# Mutational analysis of a minibinder against a halobacterial N-acetyltransferase

Target, an N-acetyltransferase from Halobacteria (possibly a single domain): MSEYAVREELPTPETFVALREAAGMAERSVEAVERGLPNTVYGVTAVHEPTGDVVGMGRIVGDDGSVYHLCDMAVHPDHQRRGLGSRMMDALMAYVEETAPPSAYVNLMADVDGFYERWGFEATAPASEGMYYRVE

Starting minibinder, 73 residues: SEAEKRHLLRRAERAAARFDDEENRAEFLEEVRELADSGLPPLATANAYIRIKRRHVRRERRLREAREAREGR

Folding the sequences together gives this model.
Amino acid sequence: MSEYAVREELPTPETFVALREAAGMAERSVEAVERGLPNTVYGVTAVHEPTGDVVGMGRIVGDDGSVYHLCDMAVHPDHQRRGLGSRMMDALMAYVEETAPPSAYVNLMADVDGFYERWGFEATAPASEGMYYRVE
Amino acid sequence: SEAEKRHLLRRAERAAARFDDEENRAEFLEEVRELADSGLPPLATANAYIRIKRRHVRRERRLREAREAREGR
């Protein structure tokens, strides 16, 4: 029995913020998280069973038909390198495979090399670039 | 709130388009209607909706696979 479970459950806003901070990801305001999480298309959390702690998350946002954006992939540093990122990706991509119609666009912003290609993702370069804007 | 209920029901109507089986689609919409009327907080509602949707997506897949297996024999 694995000491971790991957559950079909969104993190609380508090856990969401804490996991992003622990993982060194850009801050999100509590207001943004509280408004945004309920609109999630699909999402998972990784739970460390002995403690009950939520130690990982990942989710899909979009219109649940033509565009699926994977985001907020995080694993707490103390629980990394145990396959949790892969297990969460497996769950997210299983949802896409079961749900998305042909031609749906599935994307993410990779902050690591060599990981997401396992699920068929390709860089958009050189044909296009990812671009961002941070609301102040 | 009524705005949150309307939003959820619009999401469900769009999602229901993926279900070809009429009984599966009708049951999905009824379950979401009941969820919308349940009074749950937004996050709890979102978690419940995701679970309902996933169950009906899987049912649709099983129904399609069963039909194809019979037709392929």
């Amino acid at each position: 029995m694995s000491e971790y479970a991957v559950r079909e459950e969104l993190p609380t806003p508090e856990t969401f913020v804490a996991l992003r901070e622990a993982a060194g990801m850009a801050e999100r305001s509590v207001e943004a998280v509280e408004r945004g999480l309920p609109n999630t298309v699909y999402g998972v959390t990784a739970v460390h069973e002995p403690t009950g702690d939520v130690v990982g998350m990942g989710r899909i946002v979009g219109d649940d038909g033509s565009v699926y954006h994977l985001c907020d992939m995080a694993v707490h540093p103390d629980h990394q390198r145990r396959g949790l990122g892969s297990r969460m990706m497996d769950a997210l991509m299983a949802y896409v495979e079961e749900t998305a119609p042909p031609s749906a666009y599935v994307n993410l912003m990779a902050d690591v090399d060599g990981f997401y290609e396992r699920w068929g993702f390709e860089a958009t370069a050189p044909a296009s670039e990812g671009m961002y804007y941070r609301v102040e | 709130s009524e705005a949150e209920k309307r939003h959820l029901l619009r999401r469900a109507e769009r999602a229901a388009a993926r279900f070809d089986d009429e009984e599966n689609r009708a049951e999905f919409l009824e379950e979401v209607r009941e969820l919308a009327d349940s009074g749950l907080p937004p996050l709890a509602t979102a978690n419940a909706y995701i679970r309902i949707k996933r169950r009906h997506v899987r049912r649709e897949r099983r129904l399609r696979e069963a039909r194809e297996a019979r037709e392929g024999r």

The site comprised target strand residues E8, V41 and Y42, loop residues including E9, L10, P38 and D64, and a helix bearing Y95, E98 and T99. It thus mixed acidic and nonpolar side chains with exposed backbone. Binder helix 3 supplied most of the starting contacts, and helix 1 the rest.

All structures and binding outcomes here came from computation rather than experiment. Each variant was made from, and compared with, the best design so far, termed the template. Mutated residues always belong to the binder.

## 1. R54N

R54, in helix 3, formed salt bridges with target E8 and E98, and both hydrogen-bonded to and lay against target Y42. Mutation to asparagine weakened the modelled interaction. The variant could not be placed reliably, but a short polar side chain may have covered the tyrosine less well than arginine's long stem.

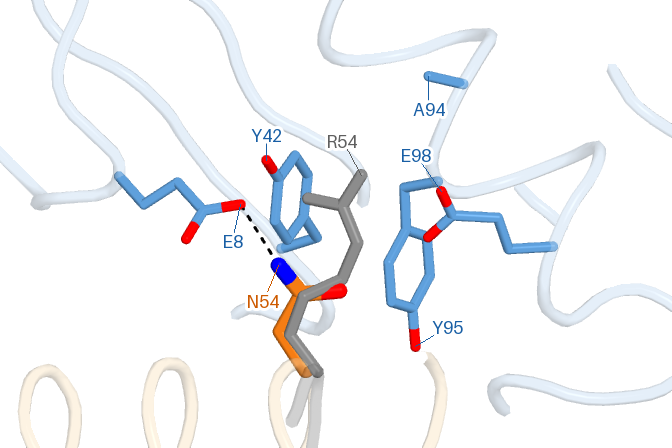
R54N near target E8, Y42 and E98, with the old side chain gray, the new one orange and target residues blue. These views use one predicted model apiece and draw its polar contacts as dashes; the text goes by what most predictions agree on, which may be fewer bonds.

## 2. N47H

N47, in helix 3, touched target E9 and hydrogen-bonded to the backbone of target L10. Histidine here was predicted to be deleterious, and no dependable binding mode emerged. Its ring possibly failed to reproduce the amide's hydrogen-bond geometry.

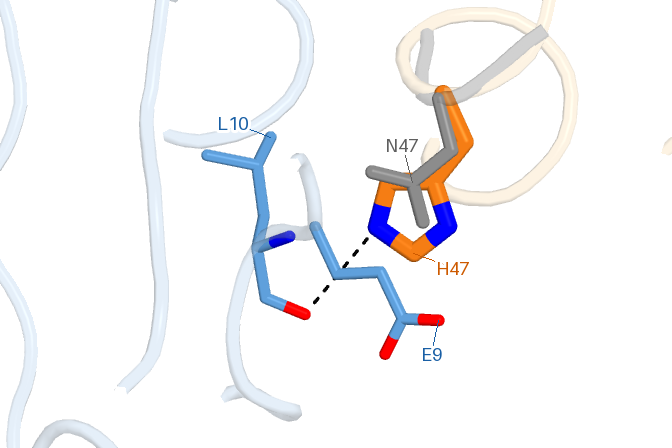
N47H beside target E9 and L10.

## 3. I50M

I50, in helix 3, rested against target L10 and Y42. With methionine, the modelled interaction grew stronger, and this variant became the template. M50 kept both contacts and also reached target G43, suggesting that a longer, unbranched side chain fitted the strand surface better.

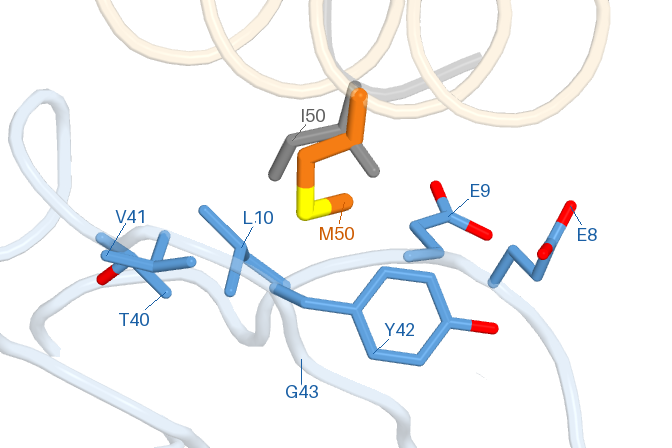
I50M among target L10, Y42 and G43.

## 4. N47S and R54G

These mutations shortened N47, which contacted target E9 and L10, and removed the R54 side chain that engaged target E8, Y42 and E98. The pair was predicted to be strongly deleterious and gave no reliable placement. Lost contacts and glycine's tendency to destabilize helices were both plausible causes.

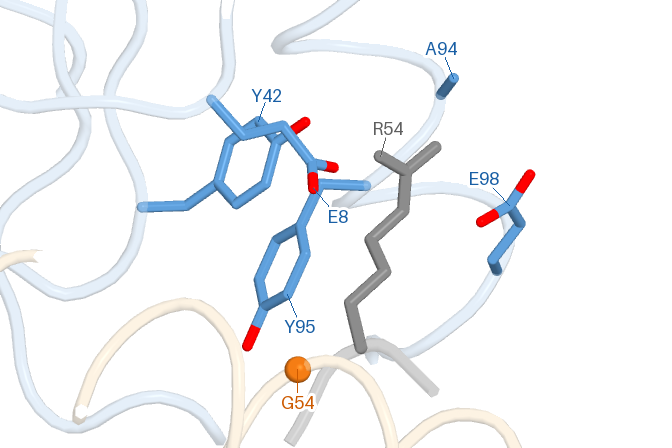
R54G near target E8, Y42 and E98.

## 5. M50V and R54E

M50 covered target L10, Y42 and G43, while R54 shared Y42 and paired with target E8 and E98. Introducing valine and glutamate made the modelled interaction much weaker, leaving the binding geometry uncertain. Valine may have lacked reach, and glutamate may have been repelled by the target's carboxylates.

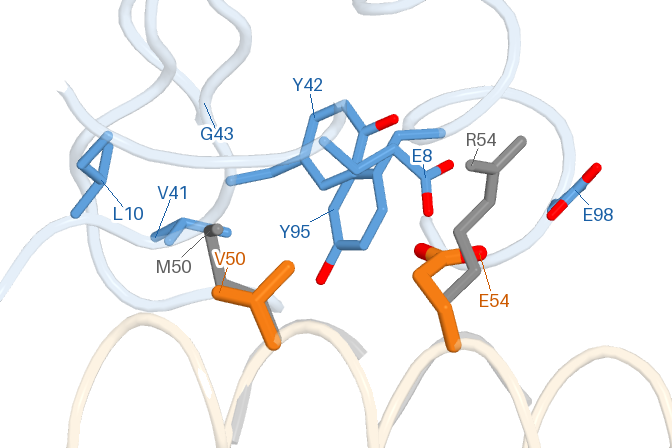
R54E and M50V with target E8, L10, Y42 and E98.

## 6. H7S and R18F

In the template's helix 1, H7 hydrogen-bonded to target N39 and R18 only grazed target T99. The double mutation was predicted to be deleterious. Neither new residue held a steady contact, and binder K53 lost its bond to the target V41 backbone and its packing against target Y95. Changes in helix 1 may therefore have shifted the seating of helix 3.

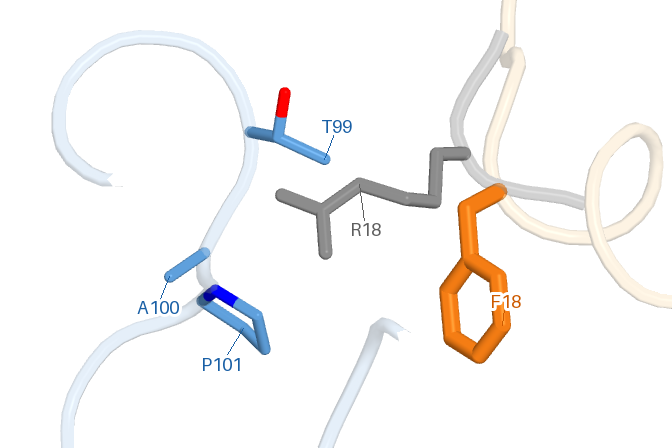
R18F near target T99, A100 and P101.

## 7. L43F

L43, early in helix 3, made a nonpolar contact with target L10. Phenylalanine greatly weakened the modelled interaction. No trustworthy placement was available to explain this, although the rigid ring may have suited the L10 surface less well than leucine.

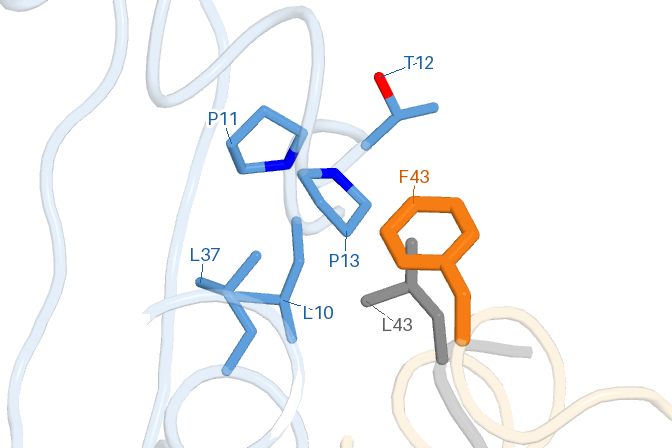
L43F beside target L10, P13 and L37.

## 8. P42Y and L43W

Aromatic residues replaced P42, which brushed target P38, and L43, which met target L10. The combination was predicted to be neutral and was not carried forward. Binder Y42 lay against target P38, while W43 left L10 for target T12, P13 and E34. Binder A46, N47 and M50 gained packing, but K53 lost its hold on target V41 and Y95, so gains and losses may have cancelled.

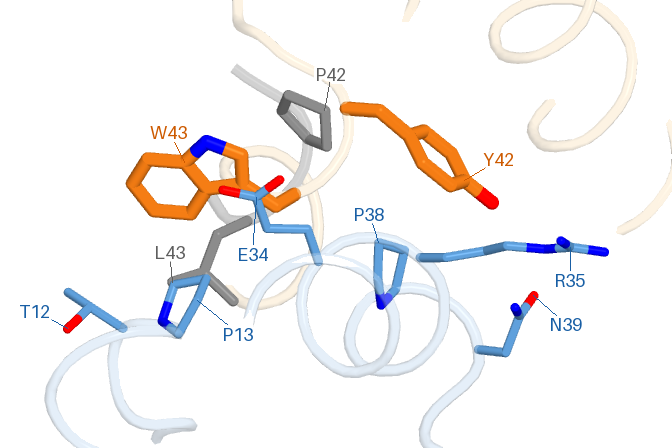
L43W and P42Y near target T12, P13, E34 and P38, with the old binder superimposed on the new pose.

## 9. R18L and R58A

R18 lightly touched target T99, whereas R58, in helix 3, lay against target E98 and formed a salt bridge with it. Replacing both was predicted to be strongly deleterious, and the complex could not be modelled with confidence. Losing positive charge beside an acidic surface was a plausible cause, though neither mutation was tested alone.

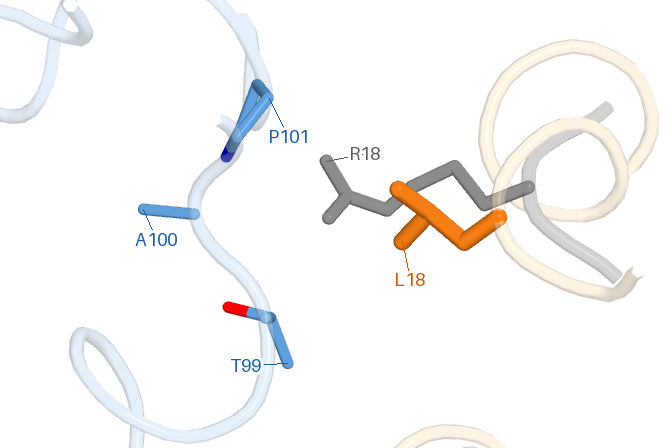
R18L near target T99, A100 and P101.

## 10. N47D and V57I

N47 engaged target E9 and the L10 backbone, and V57, further along helix 3, sat against target E98 and T99. The modelled interaction became much weaker. D47 kept the same contacts, while I57 only skimmed target Y95, E98 and T99. A negative charge beside E9, a poorer fit of the larger isoleucine, or both could have been responsible.

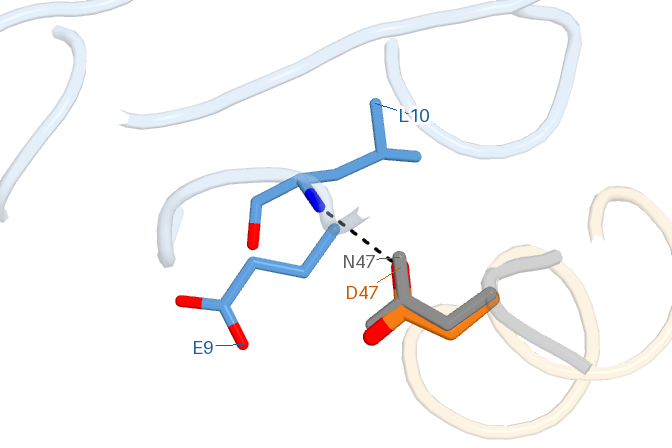
N47D beside target E9 and L10.

## 11. R54I and E65A

R54 bridged target E8 and E98 and contacted target Y42; E65, late in helix 3, had no stable partner. Together the mutations were predicted to be beneficial, and both entered the template. I54 made only marginal contact with target E8, and A65 had no steady contact. Binder R51 gained a salt bridge to target E9, M50 gained packing there, and N47 shifted its packing from E9 to L10. The R54 salt bridges thus appeared dispensable, perhaps because neighboring contacts rearranged.

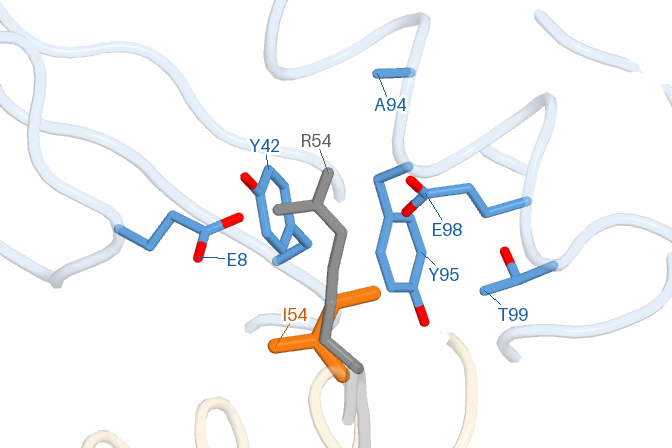
R54I among target E8, Y42, Y95 and E98.

## 12. R11K and R14A

In helix 1, R11 hydrogen-bonded to the backbone of target P38 and T40, while R14 had no persistent target contact. The modelled interaction strengthened, making this variant the template. Neither K11 nor A14 engaged the target steadily, so the contacts did not explain the gain.

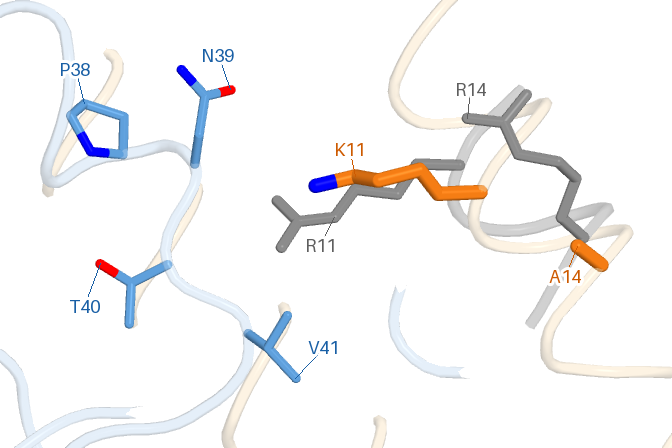
R11K and R14A near target P38, N39 and T40.

## 13. L43M and R58N

L43 touched target L10, and R58 now formed salt bridges with both target E8 and E98. This variant was predicted to be deleterious. M43 spread across target L10, P13, L37 and P38, but N58 disengaged, and binder I54 lost a contact with target Y95 present in the template. The added nonpolar contact apparently did not offset these losses.

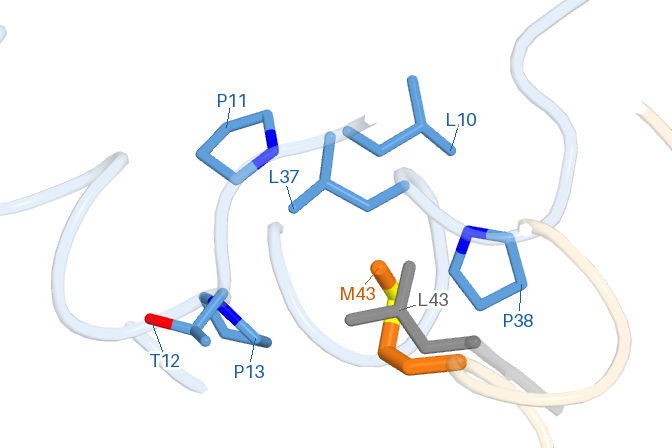
L43M among target L10, P13, L37 and P38.

## 14. E68R

E68, near the end of helix 3, had no steady contact with the target. Reversing its charge left the modelled interaction essentially unchanged, and the template was retained. R68 also found no partner, probably because it lay too far from the interface.

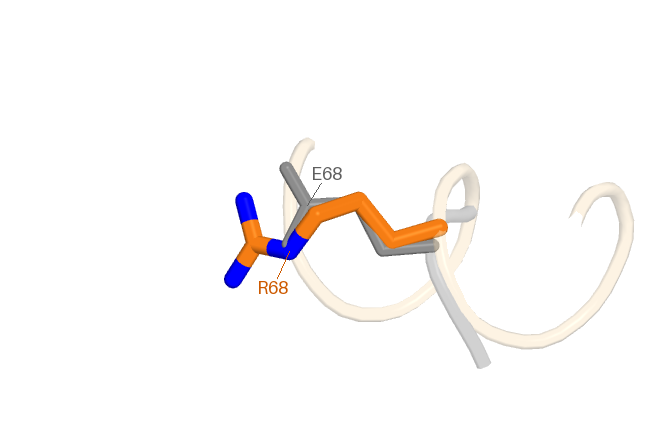
E68R, with no target residue close enough to be drawn.

## 15. L43F

Phenylalanine again replaced L43, which still contacted target L10 in the updated template. The modelled interaction got weaker. F43 touched target L10, P11, T12 and P13, and binder M50 regained L10, but binder I54 lost target Y95. As in variant 13, broader contact at this end of helix 3 may have disturbed packing further along.

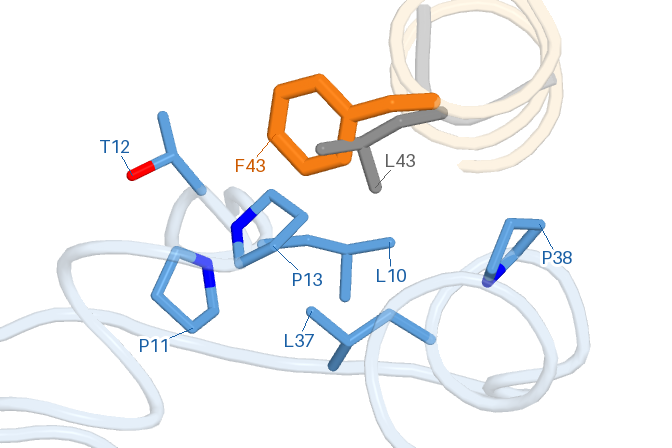
L43F beside target L10, P11, T12 and P13.

## 16. M50S and I54M

In the template, M50 lay across target E8, E9 and Y42, and I54 against target Y42 and Y95. The two mutations were predicted to be strongly deleterious. M54 preserved both contacts, whereas S50 scarcely reached Y42. This pointed to lost packing at position 50, although a contribution from I54M could not be excluded.

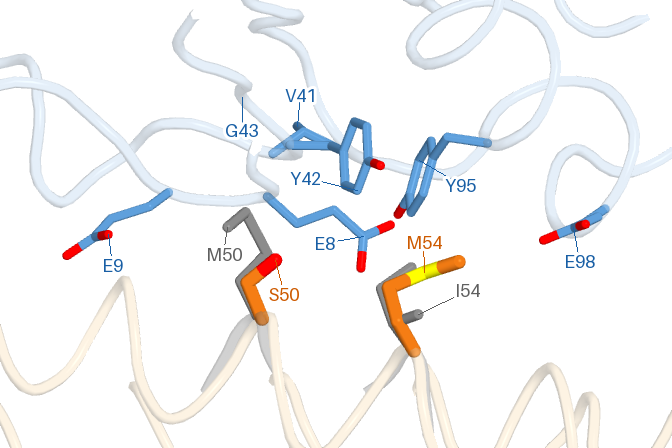
I54M and M50S with target E8, E9, Y42 and Y95.

## 17. K53L and V57L

K53, in helix 3, formed a salt bridge with target D64 and hydrogen bonds to the target's V41 backbone and Y95, against which it also rested. V57 met target E98 and T99. With leucine at both positions, the modelled interaction weakened sharply. L53 only grazed D64 and Y95, and L57 retained just T99. Leucine's inability to replace lysine's polar bonds probably contributed.

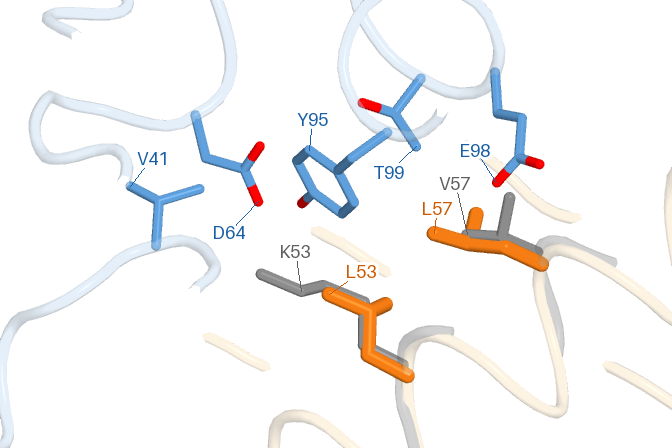
K53L and V57L with target V41, D64, Y95, E98 and T99.

## 18. I54N and R61K

I54 contacted target Y42 and Y95, and R61, two helical turns later, leaned on target E98. The pair was predicted to be strongly deleterious. N54 hydrogen-bonded to target E8 and kept Y42 but lost Y95, while K61 hardly reached E98. As in variant 1, asparagine seemed a poor match for this aromatic surface, though R61K may have shared the cost.

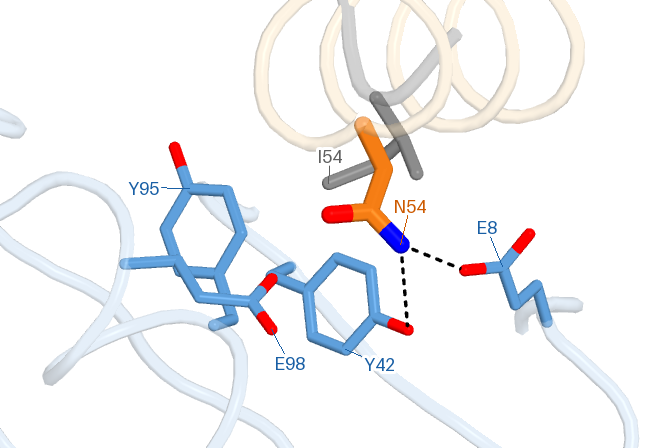
I54N near target E8, Y42, Y95 and E98.

## Final design and target preferences

The best design was variant 12: SEAEKRHLLRKAEAAAARFDDEENRAEFLEEVRELADSGLPPLATANAYMRIKIRHVRRERRLRAAREAREGR

It carried R11K, R14A, I50M, R54I and E65A. Its interface was predicted with confidence, and its modelled interaction was much stronger than that of the starting design.

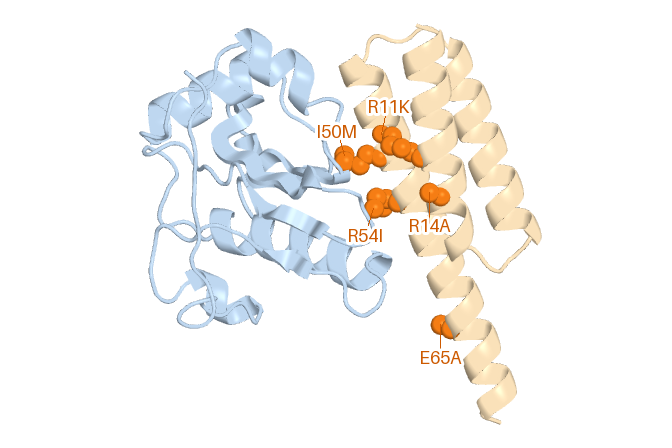
The final complex, with the target pale blue, the binder pale orange and side chains differing from the start as orange spheres.

The predictions favored an interface carried by binder helix 3, with a nonpolar center: methionine at 50 against target E8, E9 and Y42, and isoleucine at 54 against target Y42 and Y95. Of the retained mutations, only I50M was tested alone. At one end, binder P42 and A46 covered target P38, while L43 and the neutral amide of N47 engaged target L10. Further along, the favored designs kept K53 for target V41, D64 and Y95, compact V57 for target E98 and T99, and R58 and R61 beside target E98. Steady contacts from helix 1 were not required.

The predictions disfavored phenylalanine at binder position 43, histidine at 47 and asparagine at 54. Paired mutations also argued, less directly, against small residues at 50, acidic residues at 47 or 54, larger residues at 57, and loss of positive charge at 53 or 58. Extra contacts around position 43 brought no predicted benefit when contacts with target Y95 were lost.